Side-chain replacements in a minibinder against a DinB-like protein

The starting design is a 67-residue minibinder that lays its second and third helices, and the loop after them, against a mostly helical face of a DinB-like domain-containing protein from Bacillales.

Target sequence: MSDSFVFQLLNKKYKKLFDLIKKCPENKREVVPEGFKNSIHWQIGHILYSTENHVIRLSDQNKVLPENYQTFFGYGTKPLDWKEVVPKWDKLIEQLKEQLVYIHDTCSDKLDTPVKENFIKANTIGELLIYNISHVSEHIGVIISMIKVLNDFKSPN

Starting design: SDAALRALAAPMVIRQVVELADVYRREGEKGDPEAKRASRLLYRIVVEKLENGEPVTPEDAAADANN

Predicted complex (target, then binder):
Amino acid sequence: MSDSFVFQLLNKKYKKLFDLIKKCPENKREVVPEGFKNSIHWQIGHILYSTENHVIRLSDQNKVLPENYQTFFGYGTKPLDWKEVVPKWDKLIEQLKEQLVYIHDTCSDKLDTPVKENFIKANTIGELLIYNISHVSEHIGVIISMIKVLNDFKSPN
Amino acid sequence: SDAALRALAAPMVIRQVVELADVYRREGEKGDPEAKRASRLLYRIVVEKLENGEPVTPEDAAADANN
């Protein structure tokens, strides 16, 4: 039951992510902390967008997110460059929850299923999920650091 | 029913709900649409439990009780 461990780890990471989301005060969601190029709002959107690309699209599943999420949350984007109204915090969280349900529904028991050639160099759905867990874990670490910086300064903003 | 599944899943740690959802999903893939609906509800319950900070594994539940 190797796939149960991968999903166990995925769920532990999402539990941590939801905990961090709850810890972020509303007035800090859009703040770009000193030393960073983006915000916790961006980080959540980036996790959502990147997970669709890493897991859903590369496992031959239909794209779910709006096309313009790439311009808000894609690799190399940042809040300073946003020219349009961005998806709100609560919408991103709803989409993140639905994405996790979708991944459970579509990828369970399929970890050994082959995938087409891809930029990750993954051979199976399970390897896509492992890659994505590593990516999400990296961004969880960034969010933890952002929260620490935002809370330690006690900014009056 | 949805209420019966929620009552069954309520005391479970997340891994147990996932395992139950997987059983229903496999039955749904054999052509039982009621089983498919049950699996989707159970996956939603998984995500609800994750958002609420509930333990993923029995080991996590034991650690939380001690802390």

Binder R25, R26, K36 and R40 form salt bridges with an acidic patch at target D105 and D109. Binder V18, Y43, V47 and L50 cover a surface that includes target F18, L100, V101 and H104. Binder residues from E51 to D60 meet a basic region made up of target K12, K15, K22 and K97.

Each round alters the parent sequence, meaning the best design up to that point. The structures and binding effects may be plausible, but all are computed and none is measured.

Round 1 tests Y43→N/L50→Q, and the predicted effect is strongly negative. In the parent, Y43 lies against target H104 and D105, and L50 against target N11, K15 and F18. The variant has no reliable placement, possibly because polar amides substitute poorly for these largely nonpolar side chains.

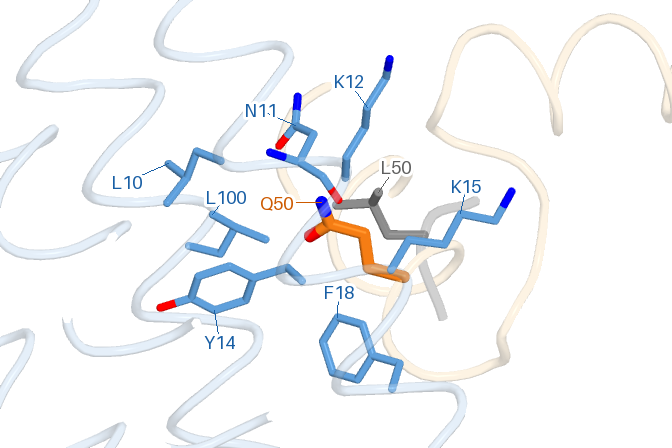
L50→Q overlaid on the parent pose near target N11, K15 and F18, with the old side chain gray, the new one orange and target residues blue. Only one of the repeated predictions is pictured each time, with dashes for its possible hydrogen bonds; the text follows the consensus of the predictions, so the two can differ.

In round 2, R44→E/V56→I is predicted to diminish binding sharply. Binder R44 only grazes target V101, while V56 in the loop rests on target N11 and K12. The new complex is uncertain, and either the charge reversal or the extra bulk could be responsible.

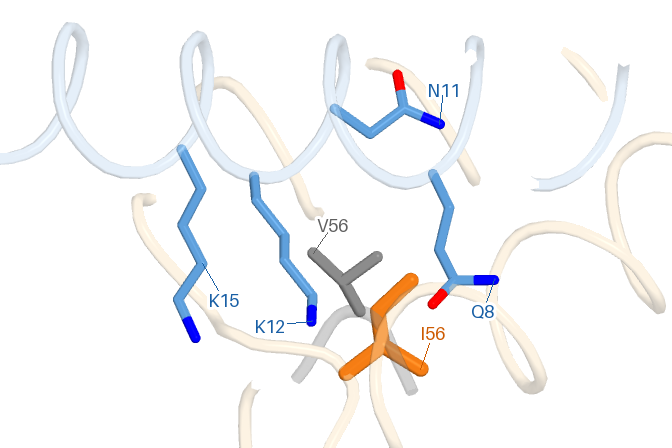
V56→I on the parent pose, beside target Q8, N11 and K12.

Round 3, D22→Y/K36→L, is computed to be highly unfavorable. The parent has a hydrogen bond from D22 to target S108 and a salt bridge from K36 to target D105. Hydrophobic replacements probably suit this polar patch poorly, although no dependable pose confirms it.

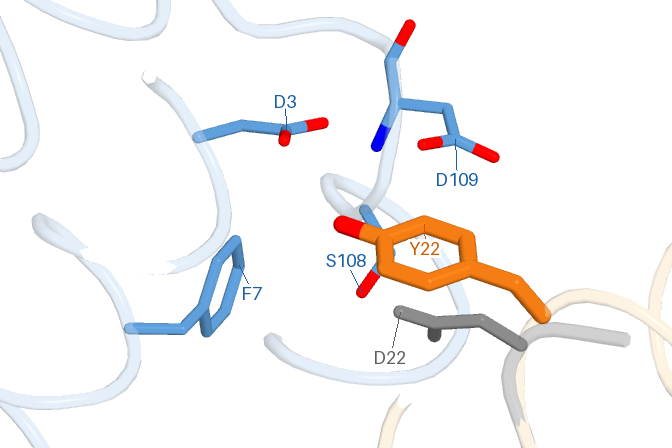
D22→Y on the parent pose, near target F7, S108 and D109.

For R25→L/R44→K in round 4, the predicted effect is large and negative. Binder R25, on helix 2, reaches along target D105 and S108 to pair with D109. The variant cannot be placed reliably. Since lysine preserves the charge at position 44, losing R25 is the likelier cause, but the two replacements are not separated.

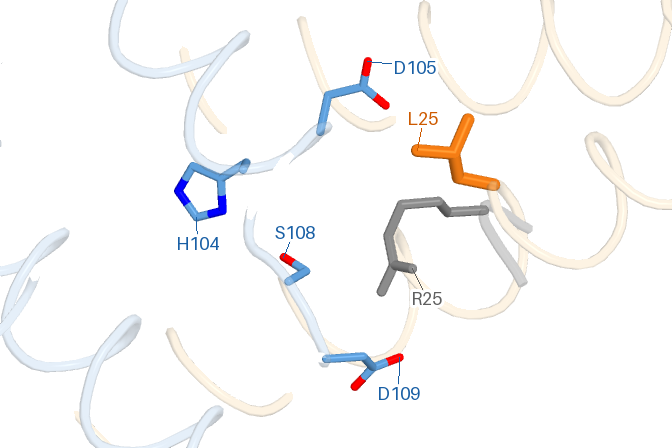
R25→L superimposed on the parent pose, with target D105, S108 and D109.

Round 5 introduces V18→F/G53→Y, which is predicted to diminish binding greatly. Binder V18 touches target H104, and the backbone of G53 hydrogen-bonds to target K15. An aromatic ring might crowd the first site or distort the loop, but the modelled arrangement is too uncertain to tell.

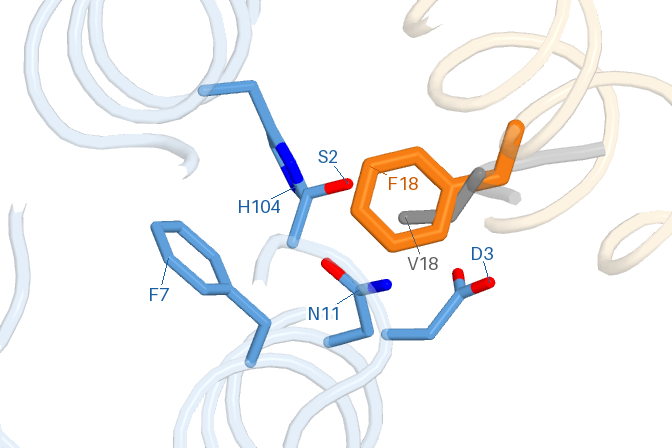
V18→F with target F7, N11 and H104.

D22→N alone, in round 6, is computed to be very unfavorable. The parent's aspartate hydrogen-bonds to target S108, and the variant lacks a trustworthy pose. Asparagine is similar in size and can also form hydrogen bonds, which suggests that the negative charge matters.

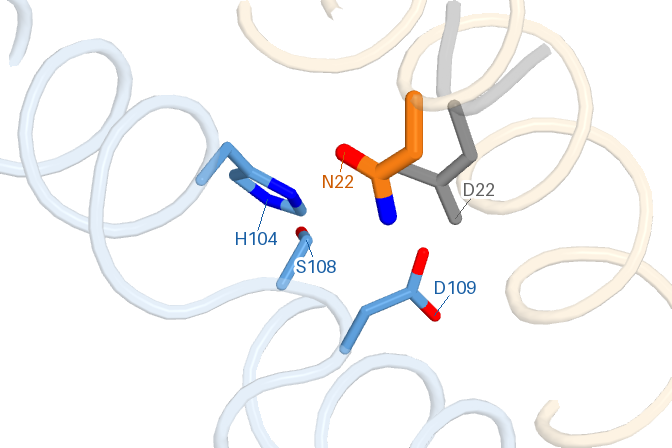
D22→N on the parent pose, near target H104, S108 and D109.

Round 7 makes L50→Q by itself, with a strongly negative predicted effect. No convincing complex emerges, so this replacement is damaging even without its partner from round 1. Target F18 and the hydrocarbon stem of target K15 appear to suit leucine better than an amide.

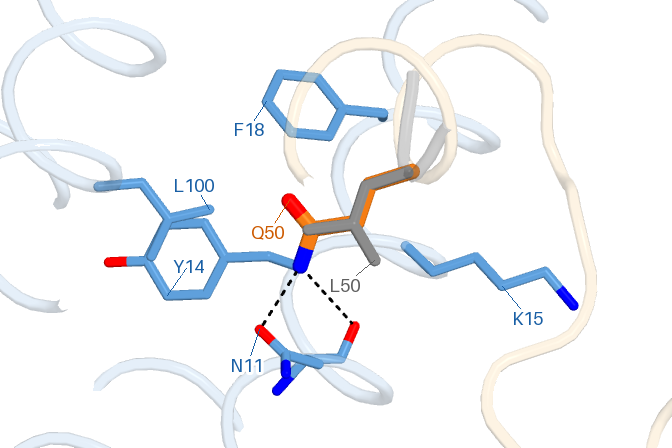
L50→Q among target N11, Y14, K15, F18 and L100.

In round 8, E54→F is predicted to boost binding. This loop position keeps its backbone hydrogen bond to target K15, and the ring adds no contact of its own. Elsewhere, binder R15 gains a hydrogen bond to target Q8 and binder V47 reaches target F18, so the benefit may be indirect. The variant becomes the parent sequence.

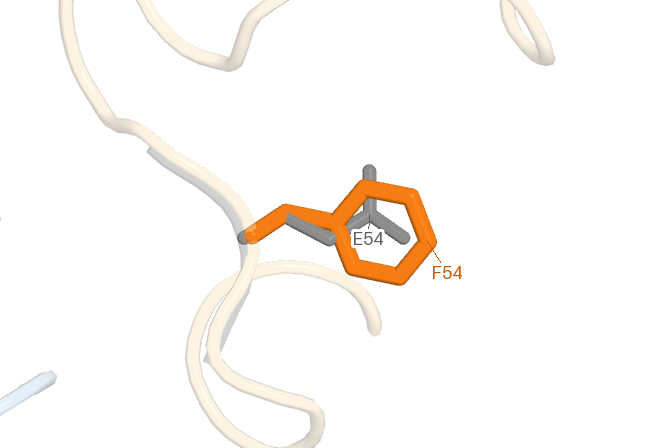
E54→F, with no target residue near enough to be drawn.

Round 9 combines I14→V/D60→E and is computed to be favorable. Position 14 only brushes target N11 before and after. On helix 4, the salt bridge from position 60 moves from target K12 to K15. Glutamate's longer reach may help, though neither replacement is tested alone. Both are carried forward.

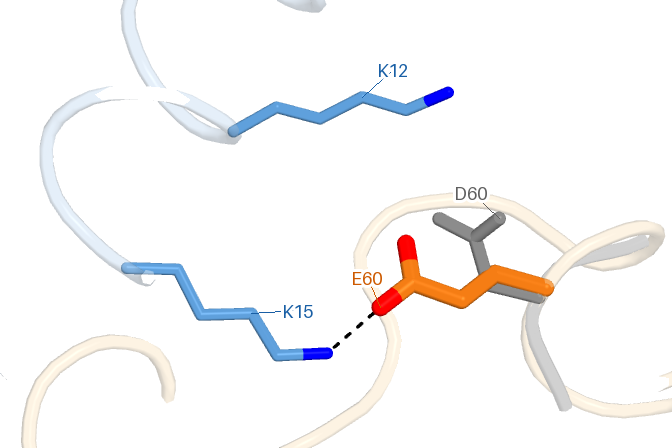
D60→E with target K12 and K15.

Round 10 applies D22→N to the updated parent sequence, and the predicted effect is again strongly negative. D22 now hardly meets target S108, yet the variant still has no reliable pose. Direct contacts do not explain this, though the charge might help orient the binder's nearby arginines.

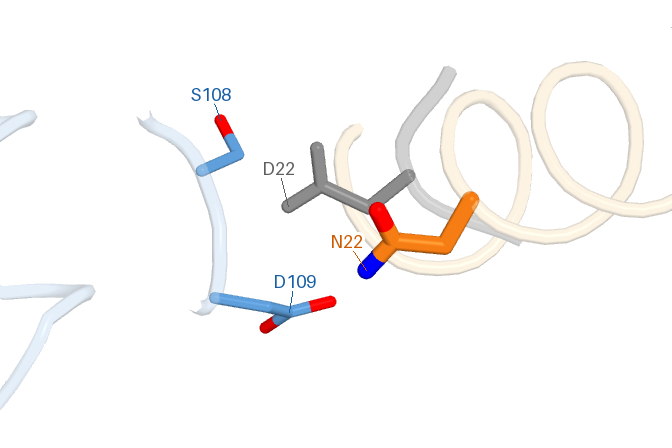
D22→N overlaid on the parent pose, beside target S108 and D109.

E51→Q/V56→H, in round 11, is predicted to diminish binding severely. Binder E51 lies against target F18, forms a salt bridge with K97 and makes a backbone hydrogen bond to K22. Glutamine cannot keep the salt bridge, and histidine may fit poorly where V56 meets target N11 and K12. The uncertain structure leaves both explanations open.

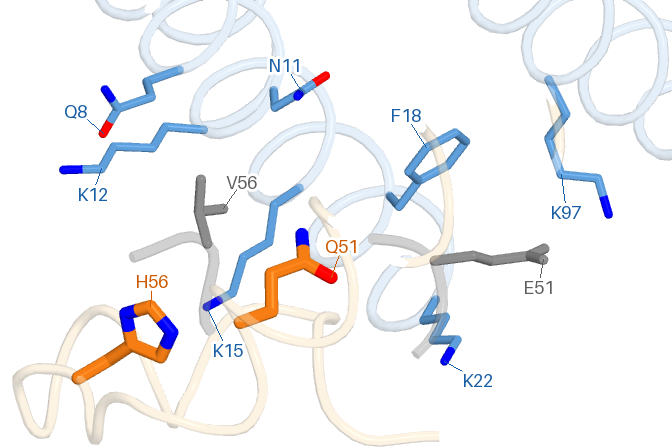
E51→Q/V56→H on the parent pose, with target N11, K12, F18, K22 and K97.

Round 12 tests R25→Q, which is computed to be highly unfavorable. Glutamine is shorter than arginine and neutral, so it cannot form the salt bridge to target D109. The absence of a credible pose suggests that polarity alone is insufficient here.

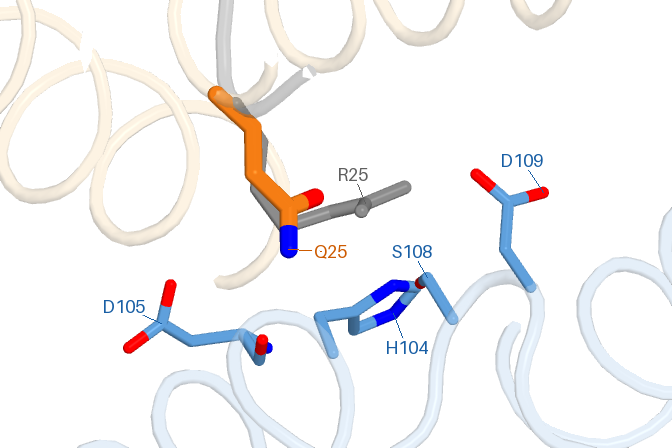
R25→Q on the parent pose, near target D105, S108 and D109.

In round 13, R25→L/K36→L has a large negative predicted effect. It removes the charges that pair with target D109 and D105, respectively, and the binder's placement becomes doubtful. This agrees with the other losses of R25 but leaves the contribution of K36 unresolved.

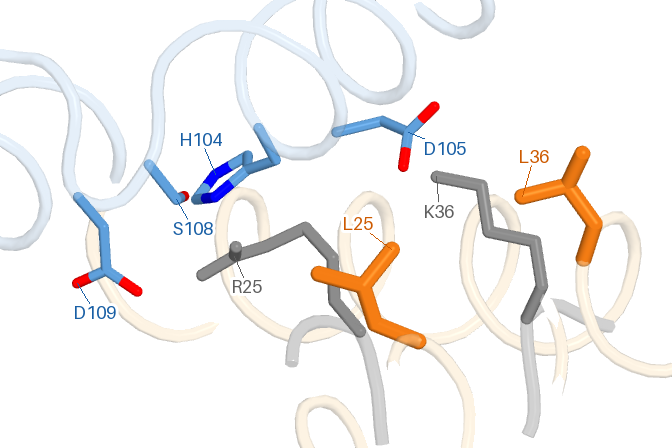
R25→L/K36→L superimposed on the parent pose, with target D105, S108 and D109.

Round 14, R15→S/F54→E, is predicted to boost binding. Serine gives up the arginine's hydrogen bond to target Q8 and scarcely reaches that residue, while the restored E54 keeps the backbone bond to target K15. These contacts do not account for the gain, though neither R15 nor F54 is evidently essential. Both replacements enter the parent sequence.

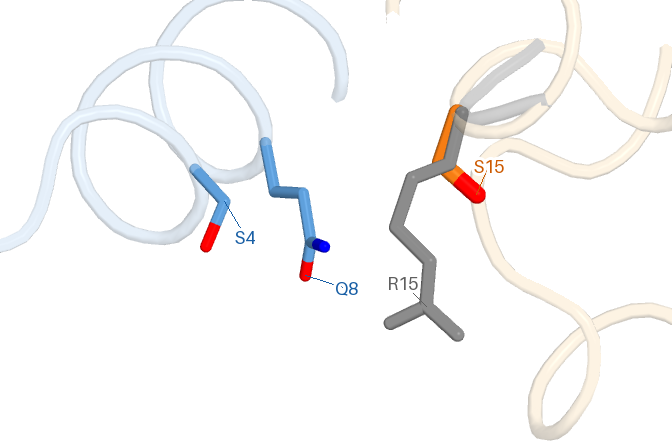
R15→S with target S4 and Q8.

For Y43→E/V46→M in round 15, the predicted effect is negative. M46 settles against target L100 and H104, whereas valine only skims target N11 and H104, and binder V56 gains contact with target Q8. E43 retains the tyrosine's neighbors and adds target V101, but puts a negative charge close to target D105. That repulsion, or the loss of the ring, may outweigh the added packing.

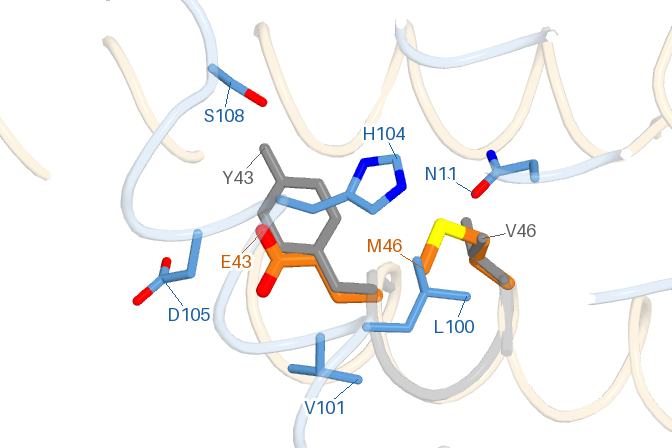
Y43→E/V46→M with target L100, V101, H104 and D105.

Round 16 pairs L50→M/E60→K and is computed to be very unfavorable. Methionine keeps the leucine's contacts and also reaches target L100. K60 loses the salt bridge to target K15 and finds no stable partner. Reversing the charge beside target lysines is a plausible cause, but a cost from methionine cannot be excluded.

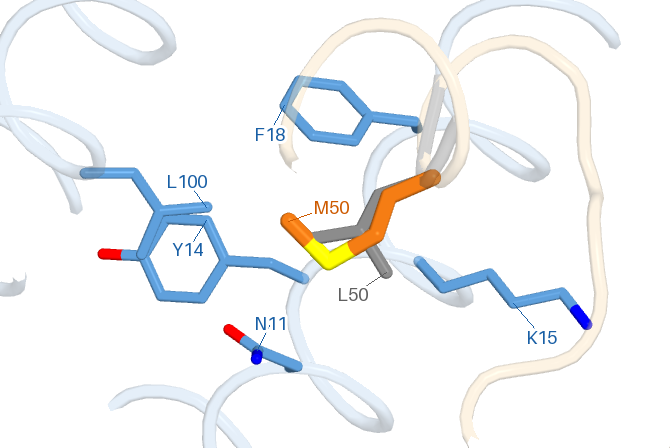
L50→M among target N11, K15, F18 and L100.

In round 17, L50→Y is predicted to diminish binding sharply. The variant has no dependable pose. Tyrosine is probably too bulky, or its hydroxyl too polar, for the space leucine occupies among target N11, K15 and F18.

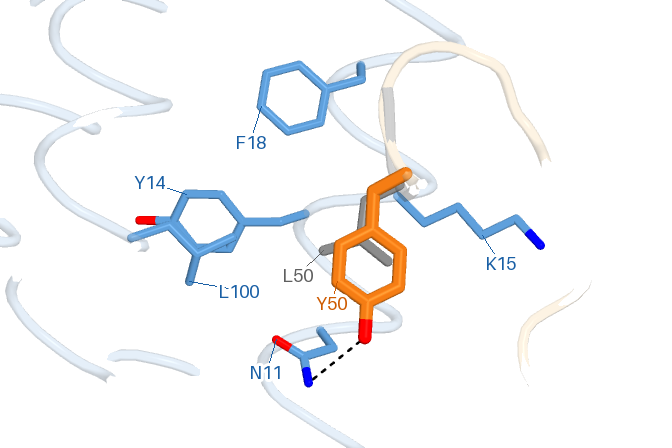
L50→Y with target N11, Y14, K15, F18 and L100.

The best design overall comes from round 14 and is predicted to bind far better than the start. It carries I14→V/R15→S/D60→E, with position 54 back at its original glutamate.

Final design: SDAALRALAAPMVVSQVVELADVYRREGEKGDPEAKRASRLLYRIVVEKLENGEPVTPEEAAADANN

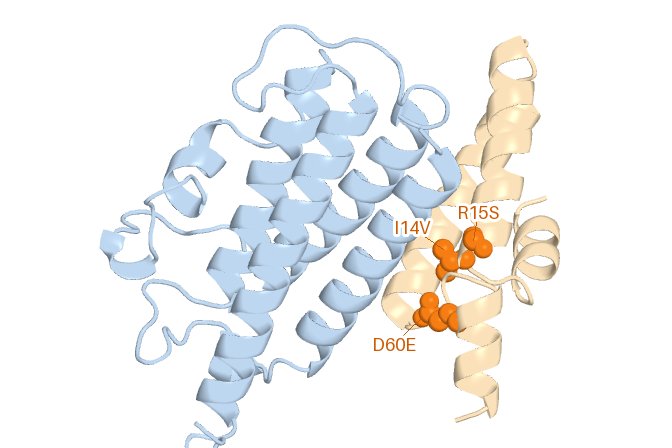
The final complex, with the target pale blue, the binder pale orange and the side chains that differ from the start as orange spheres.

The predictions favor a binder with a nonpolar center and complementary charges on either side. In the center, binder V18, Y43, V47 and L50 cover target F18, L100, V101 and H104. Position 50 does best with leucine, and both glutamine and tyrosine are costly on their own. Facing the acidic patch, the predictions favor arginine at binder position 25, accompanied by R26, and aspartate at position 22 despite its slight contact. Facing the target lysines, they favor glutamates at binder positions 51 and 60, along with a loop that offers backbone hydrogen bonds at G53 and E54 and a compact valine at position 56. Support for these last preferences comes from contacts and paired replacements.

The clearest changes to avoid are neutralizing binder D22 or R25 and making position 50 polar or bulky. Less directly, the predictions also disfavor an acid beside target D105 and a lysine beside target K15.